The starting design is a 72-residue minibinder that lays its second and third helices against NfuA, an Fe/S biogenesis protein from Tautonia.

Target sequence: MSQPDPCTSSGPGPDLRARIEEVLDQSVRPELRADGGDVELVGIDDDCIVQIRLSGACQGCSSAAIALTFQIEATVKDRIPEVRFLEPVP

Starting binder: SSIAEEALEILEEAKEIAEEMADDPEVRIVLEGIEQTIEEVEENADNETLLKMLLKRAKMIKAILEEKKAAR

All structures here are predictions, and every effect on binding is computed from them rather than measured.

On the binder's second helix, E26, I29 and V30 meet the target helix around S63 to Q71, while E40 forms a salt bridge with target K77. On the third, M60, I61 and I64 cover the area around target I66 and F70, and L50, M53 and L54 rest on a patch formed by target I49, R84 and F85. Between these groups, binder K56 pairs with target E87, and binder R57 reaches target F70, E73 and the backbone of L86. Every mutation below is in the binder, and each candidate is compared with the baseline, the best design so far.

What happens with M53I/R57S, two mutations on the third helix?

Prediction: Binding is much weaker in the calculation, and no reliable pose emerges. Serine is too short to replace arginine's salt bridge to target E73, and branched isoleucine may fit against target I49 less well than methionine. Either mutation could be responsible.

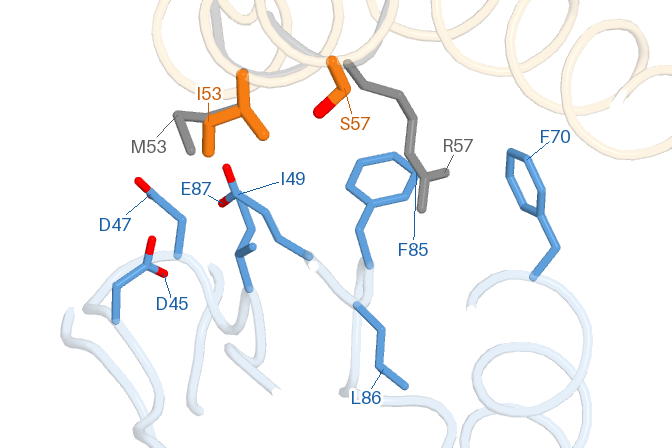
M53I/R57S laid onto the baseline's pose near target I49, F70 and L86, with old side chains gray, new ones orange and target residues blue. These views use one predicted model apiece and draw its polar contacts as dashes; the discussion ignores those that don't recur across predictions.

How does R57F fare on its own?

Prediction: It is strongly disfavored, and the binder cannot be placed with confidence. A phenyl ring might seem a natural partner for target F70, but it can supply neither the salt bridge to target E73 nor the hydrogen bond to the L86 backbone.

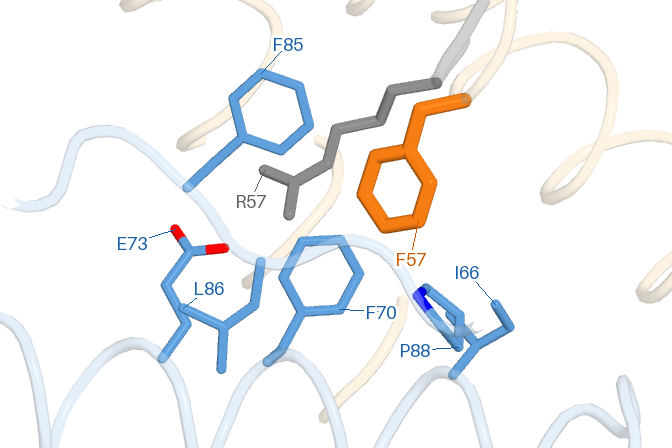
R57F beside target F70, E73, F85 and L86.

What does G33M/L54F/I61D do across the two helices?

Prediction: The calculation disfavors it. Binder M33 reaches target I66 and F70, and F54 stays on target F85. However, D61 leaves target F70 for I66, and binder R57 loses its contacts with target F70 and L86. Placing a charge on a hydrophobic surface is a plausible cost, though it is not tested alone.

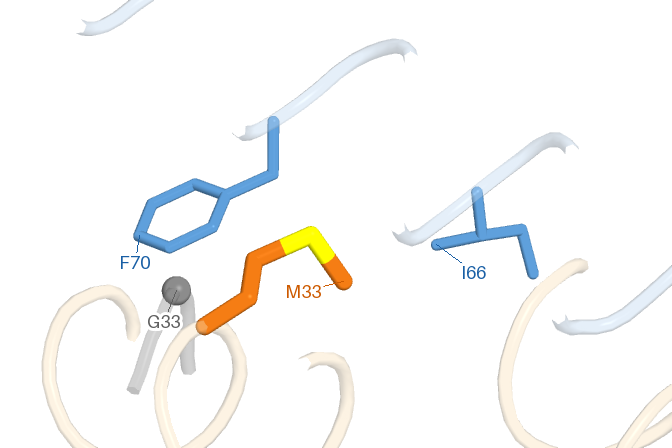
G33M with target I66 and F70.

What about M53A/K56R, which shortens one side chain and enlarges another?

Prediction: Computed binding is stronger, and this candidate becomes the baseline. Binder A53 touches target F85 where methionine lay on I49, R56 keeps the salt bridge to target E87, and binder T49 now meets target D47. The smaller side chain may let the helix settle closer, but the two mutations cannot be credited separately.

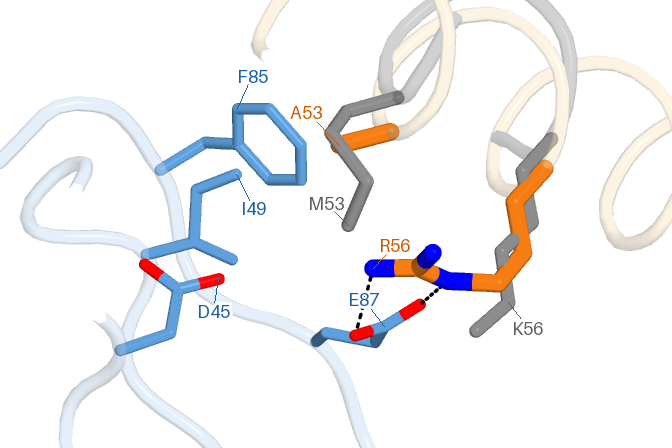
M53A/K56R facing target D45, I49, F85 and E87.

How does this baseline respond to L50G/A53R?

Prediction: Its modelled binding weakens. Binder R53 forms salt bridges with target D45, D47 and E87, yet G50 gives up leucine's packing on target I49 and R84, and binder T49 parts from target D47. Exposed salt bridges often contribute little, and glycine tends to destabilize a helix, so the trade may be a poor one.

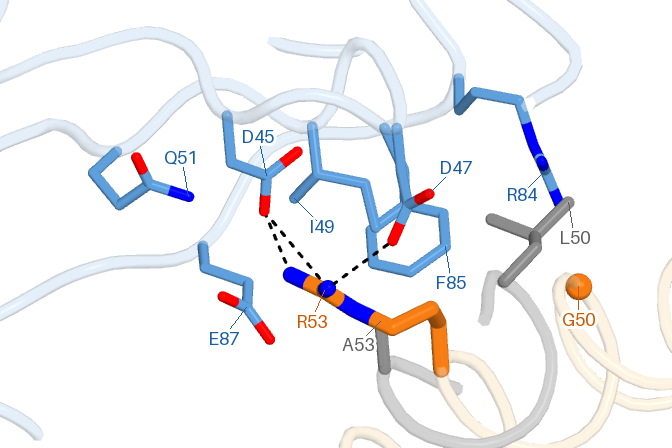
L50G/A53R among target D45, D47, I49, R84 and E87.

What follows from V30K/E40Q/A53V?

Prediction: The calculation goes heavily against it and finds no dependable arrangement of the complex. Binder K30 brings a charge to where valine lay on target I66 and A67, while Q40 removes the charge that paired with target K77. Both could hurt, as could the extra bulk of V53.

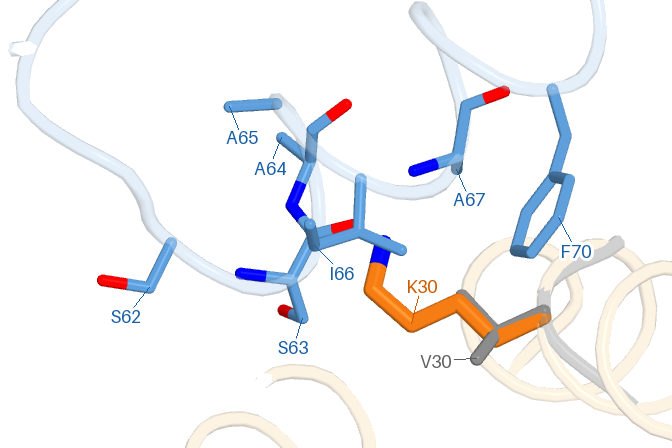
V30K laid onto the baseline's pose near target S63, I66, A67 and F70.

What is the effect of I61L, which moves a branch along the side chain?

Prediction: Binding is expected to be weaker. Leucine still touches target F70, but the binder shifts. Its I29 and V30 gain contact with that ring, while its E26 loses hydrogen bonds to target S63 and the A64 backbone. Isoleucine's shape seems to help set how the helices sit.

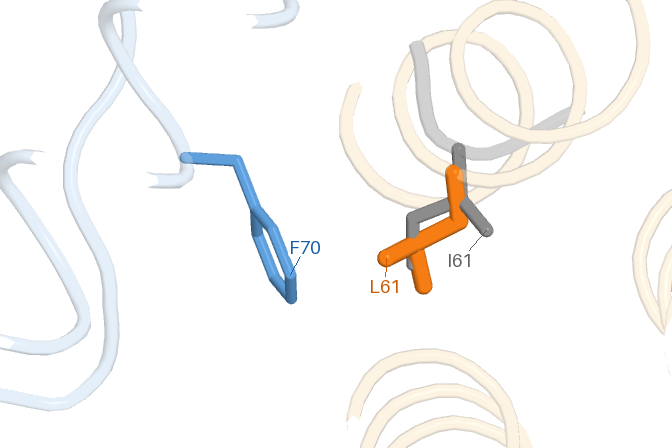
I61L at target F70, with the old binder laid onto the new pose.

Where does N47M/R57D/K68Y lead?

Prediction: Modelled binding is far weaker. Binder M47, in a loop, touches target R84, and Y68 stays against target S63 without lysine's hydrogen bond. Binder D57 loses the salt bridge to target E73 and puts a negative charge near target E87. That repulsion is a likely contributor, although the other mutations may share the blame.

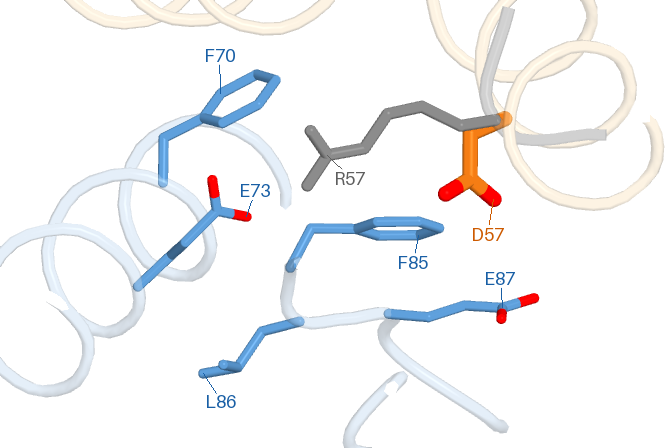
R57D with target F70, E73, F85 and E87.

And R57N, which puts a neutral amide at the same position?

Prediction: Computed binding is about the same, so the baseline keeps arginine. Asparagine only grazes target P88, giving up the contacts with F70, E73, F85 and L86, while binder L50 gains contact with target F85. The contacts do not explain why so much can be lost so cheaply, but the salt bridge appears dispensable.

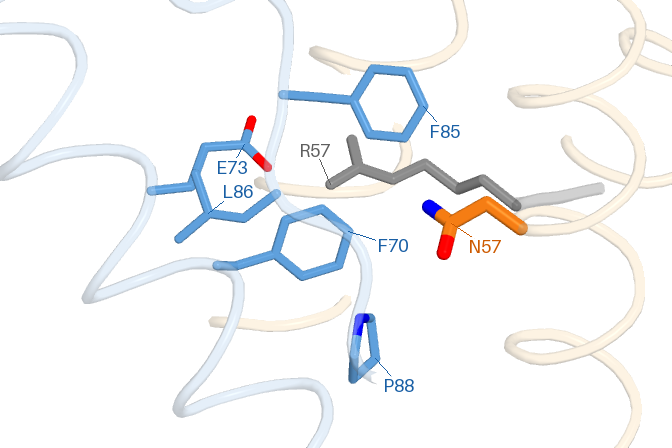
R57N near target F70, E73, L86 and P88.

How does A53V/E67D compare with the baseline?

Prediction: It is disfavored. Binder position 67 has no lasting contact with the target in either form. Binder V53 adds target I49 to its contact with F85, but binder T49 loses target D47. Valine may hold this end of the helix away, though aspartate's lower helix propensity could also matter.

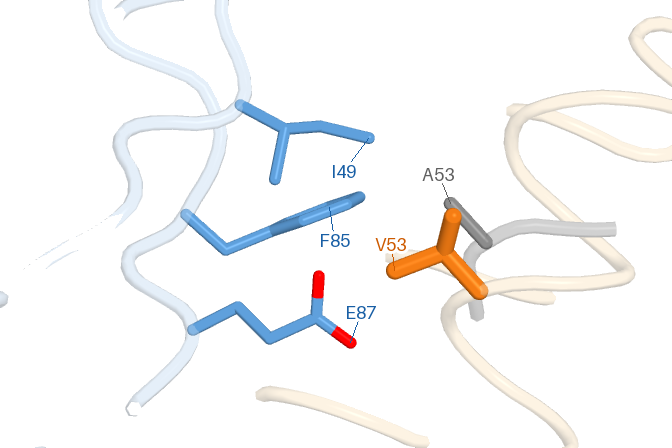
A53V beside target I49, F85 and E87.

What comes of E26G/L50Y/A53M?

Prediction: Expected binding falls sharply. Binder Y50 and M53 both lie on target R84 and F85, and R56 gains salt bridges to target D45 and D47. Meanwhile the second helix loses the hydrogen bonds of E26, the contact of I29 with target Q71 and the pairing of E40 with target K77. Gains on one helix apparently fail to repay losses on the other.

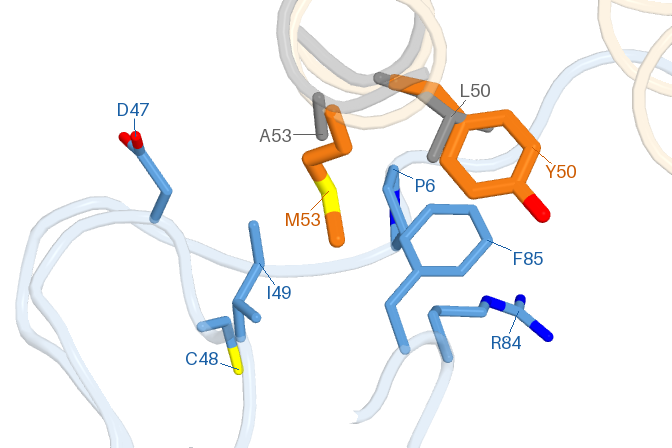
L50Y/A53M near target I49, R84 and F85, with the old binder laid onto the new pose.

What does the calculation make of E26N/V30I/T49S?

Prediction: It favors this candidate, and all three mutations enter the baseline. Binder N26 rests on target A64 and A67 without glutamate's hydrogen bonds. The larger I30 keeps target I66 and A67 and also reaches S63 and F70, while binder S49 forms a hydrogen bond to target D47. Fuller packing and the new polar contact may both help, but neither is isolated.

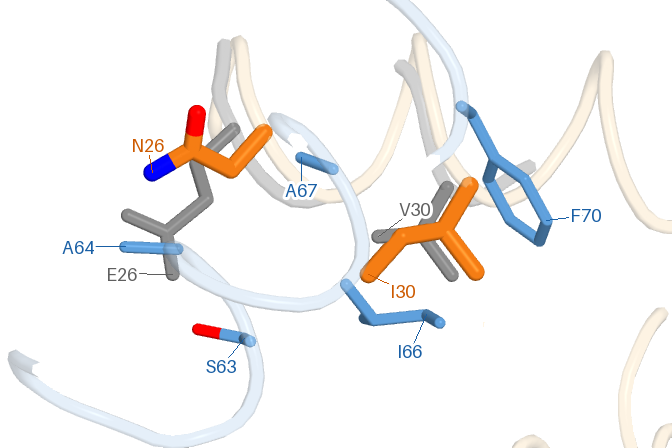
E26N/V30I against target S63, A64, I66, A67 and F70.

How does R57N behave in this new setting?

Prediction: Again, modelled binding is essentially unchanged, and arginine stays. Asparagine retains contact with target F85 but not with F70 or E73. Binder A53 gains target F85, and binder I30 loses target F70. Since asparagine is tolerated twice and phenylalanine is not, this site may need a suitable polar group more than a positive charge.

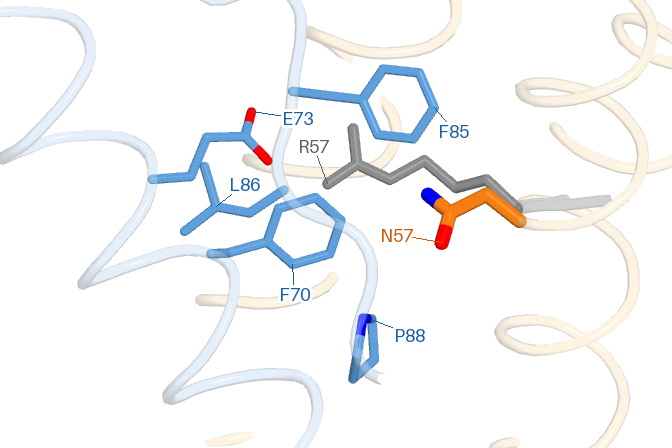
R57N with target F70, E73, F85 and P88.

What happens with N47L/A53M?

Prediction: Binding is computed to weaken. Binder L47 finds no stable partner, while M53 lies across target I49 and F85. Binder E40 exchanges its salt bridge to target K77 for contact with F85, a ring that binder R57 no longer touches. The result fits a preference for a small residue at binder position 53, with the loop mutation as another possible cause.

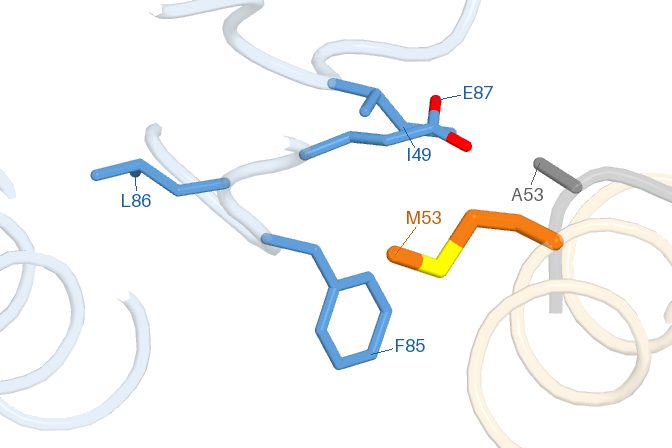
A53M beside target I49, F85 and E87.

How does I29T/L54M turn out?

Prediction: The pair is disfavored by the calculation. Binder T29 still meets target A67 and Q71, and M54 still meets target F85, although binder I30 slips off target F70. These contacts explain little. Threonine offers less hydrophobic surface than isoleucine, which may be part of the cost.

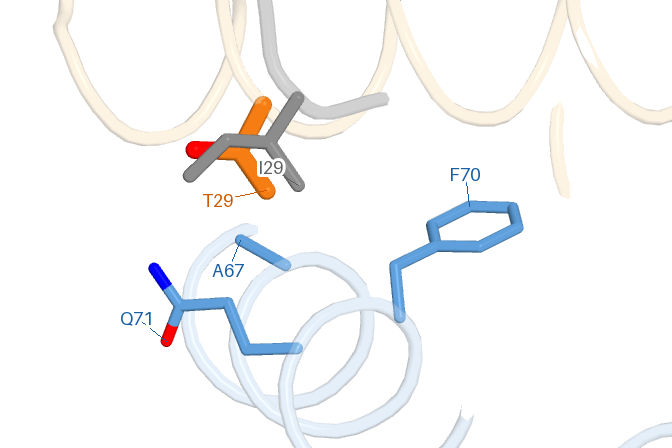
I29T near target A67, F70 and Q71.

What does L54Y do on its own?

Prediction: Modelled binding is stronger, and the mutation is kept. Tyrosine lies against target F85 as leucine did, and binder A53 now touches that ring too. Pairing two aromatic rings may give a broader, better fitting contact. Binder I30 loses target F70 here as well, so that loss alone is unlikely to explain the earlier setbacks.

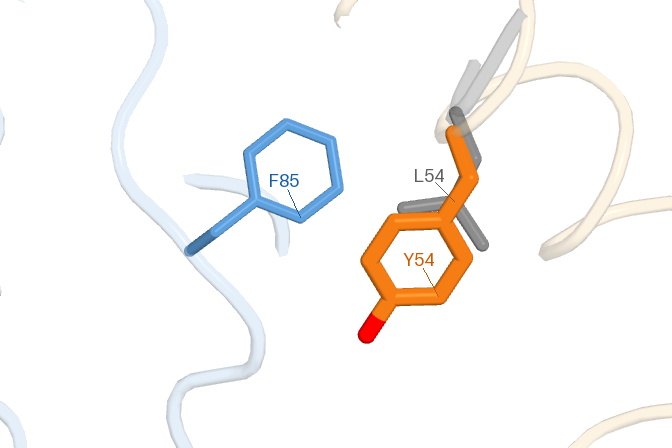
L54Y against target F85.

This last candidate is the best overall. It carries E26N/V30I/T49S/M53A/L54Y/K56R, its interface is modelled with confidence, and its predicted binding is far stronger than that of the starting design.

Final binder: SSIAEEALEILEEAKEIAEEMADDPNVRIILEGIEQTIEEVEENADNESLLKAYLRRAKMIKAILEEKKAAR

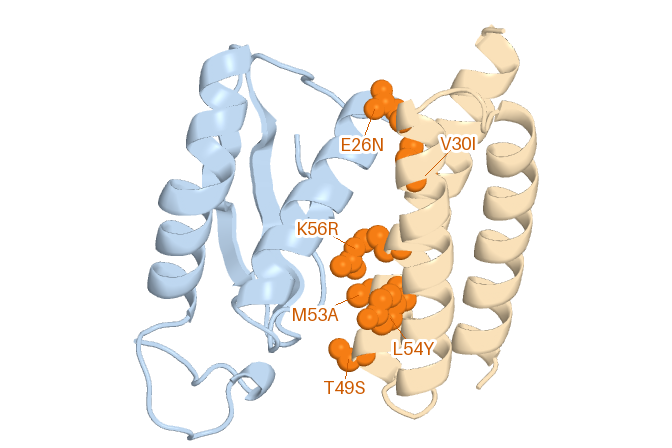
The whole final complex, with the target pale blue, the binder pale orange and the side chains that differ from the start as orange spheres.

Against this target, the predictions favor hydrophobic cover for two surfaces. The target helix bearing I66, A67 and F70 suits aliphatic side chains at binder positions 29, 30, 60, 61 and 64, with isoleucine preferred over leucine at 61. The patch around target R84 and F85 suits binder L50, a small A53 and an aromatic Y54, the only improvement traced to a single mutation.

Around these surfaces, the favored design places polar partners: binder E40 with target K77, binder S49 with target D47, binder R56 with target E87 and binder K68 with target S63. Binder position 57 accepts arginine or asparagine about equally.

The predictions argue against phenylalanine at binder position 57. Less directly, because these mutations come in combinations, they also discourage serine or aspartate there, charges at 30 or 61, glycine at 26 or 50, and side chains larger than alanine at 53. Extra salt bridges are not enough to make a candidate favored when existing contacts are lost along the way.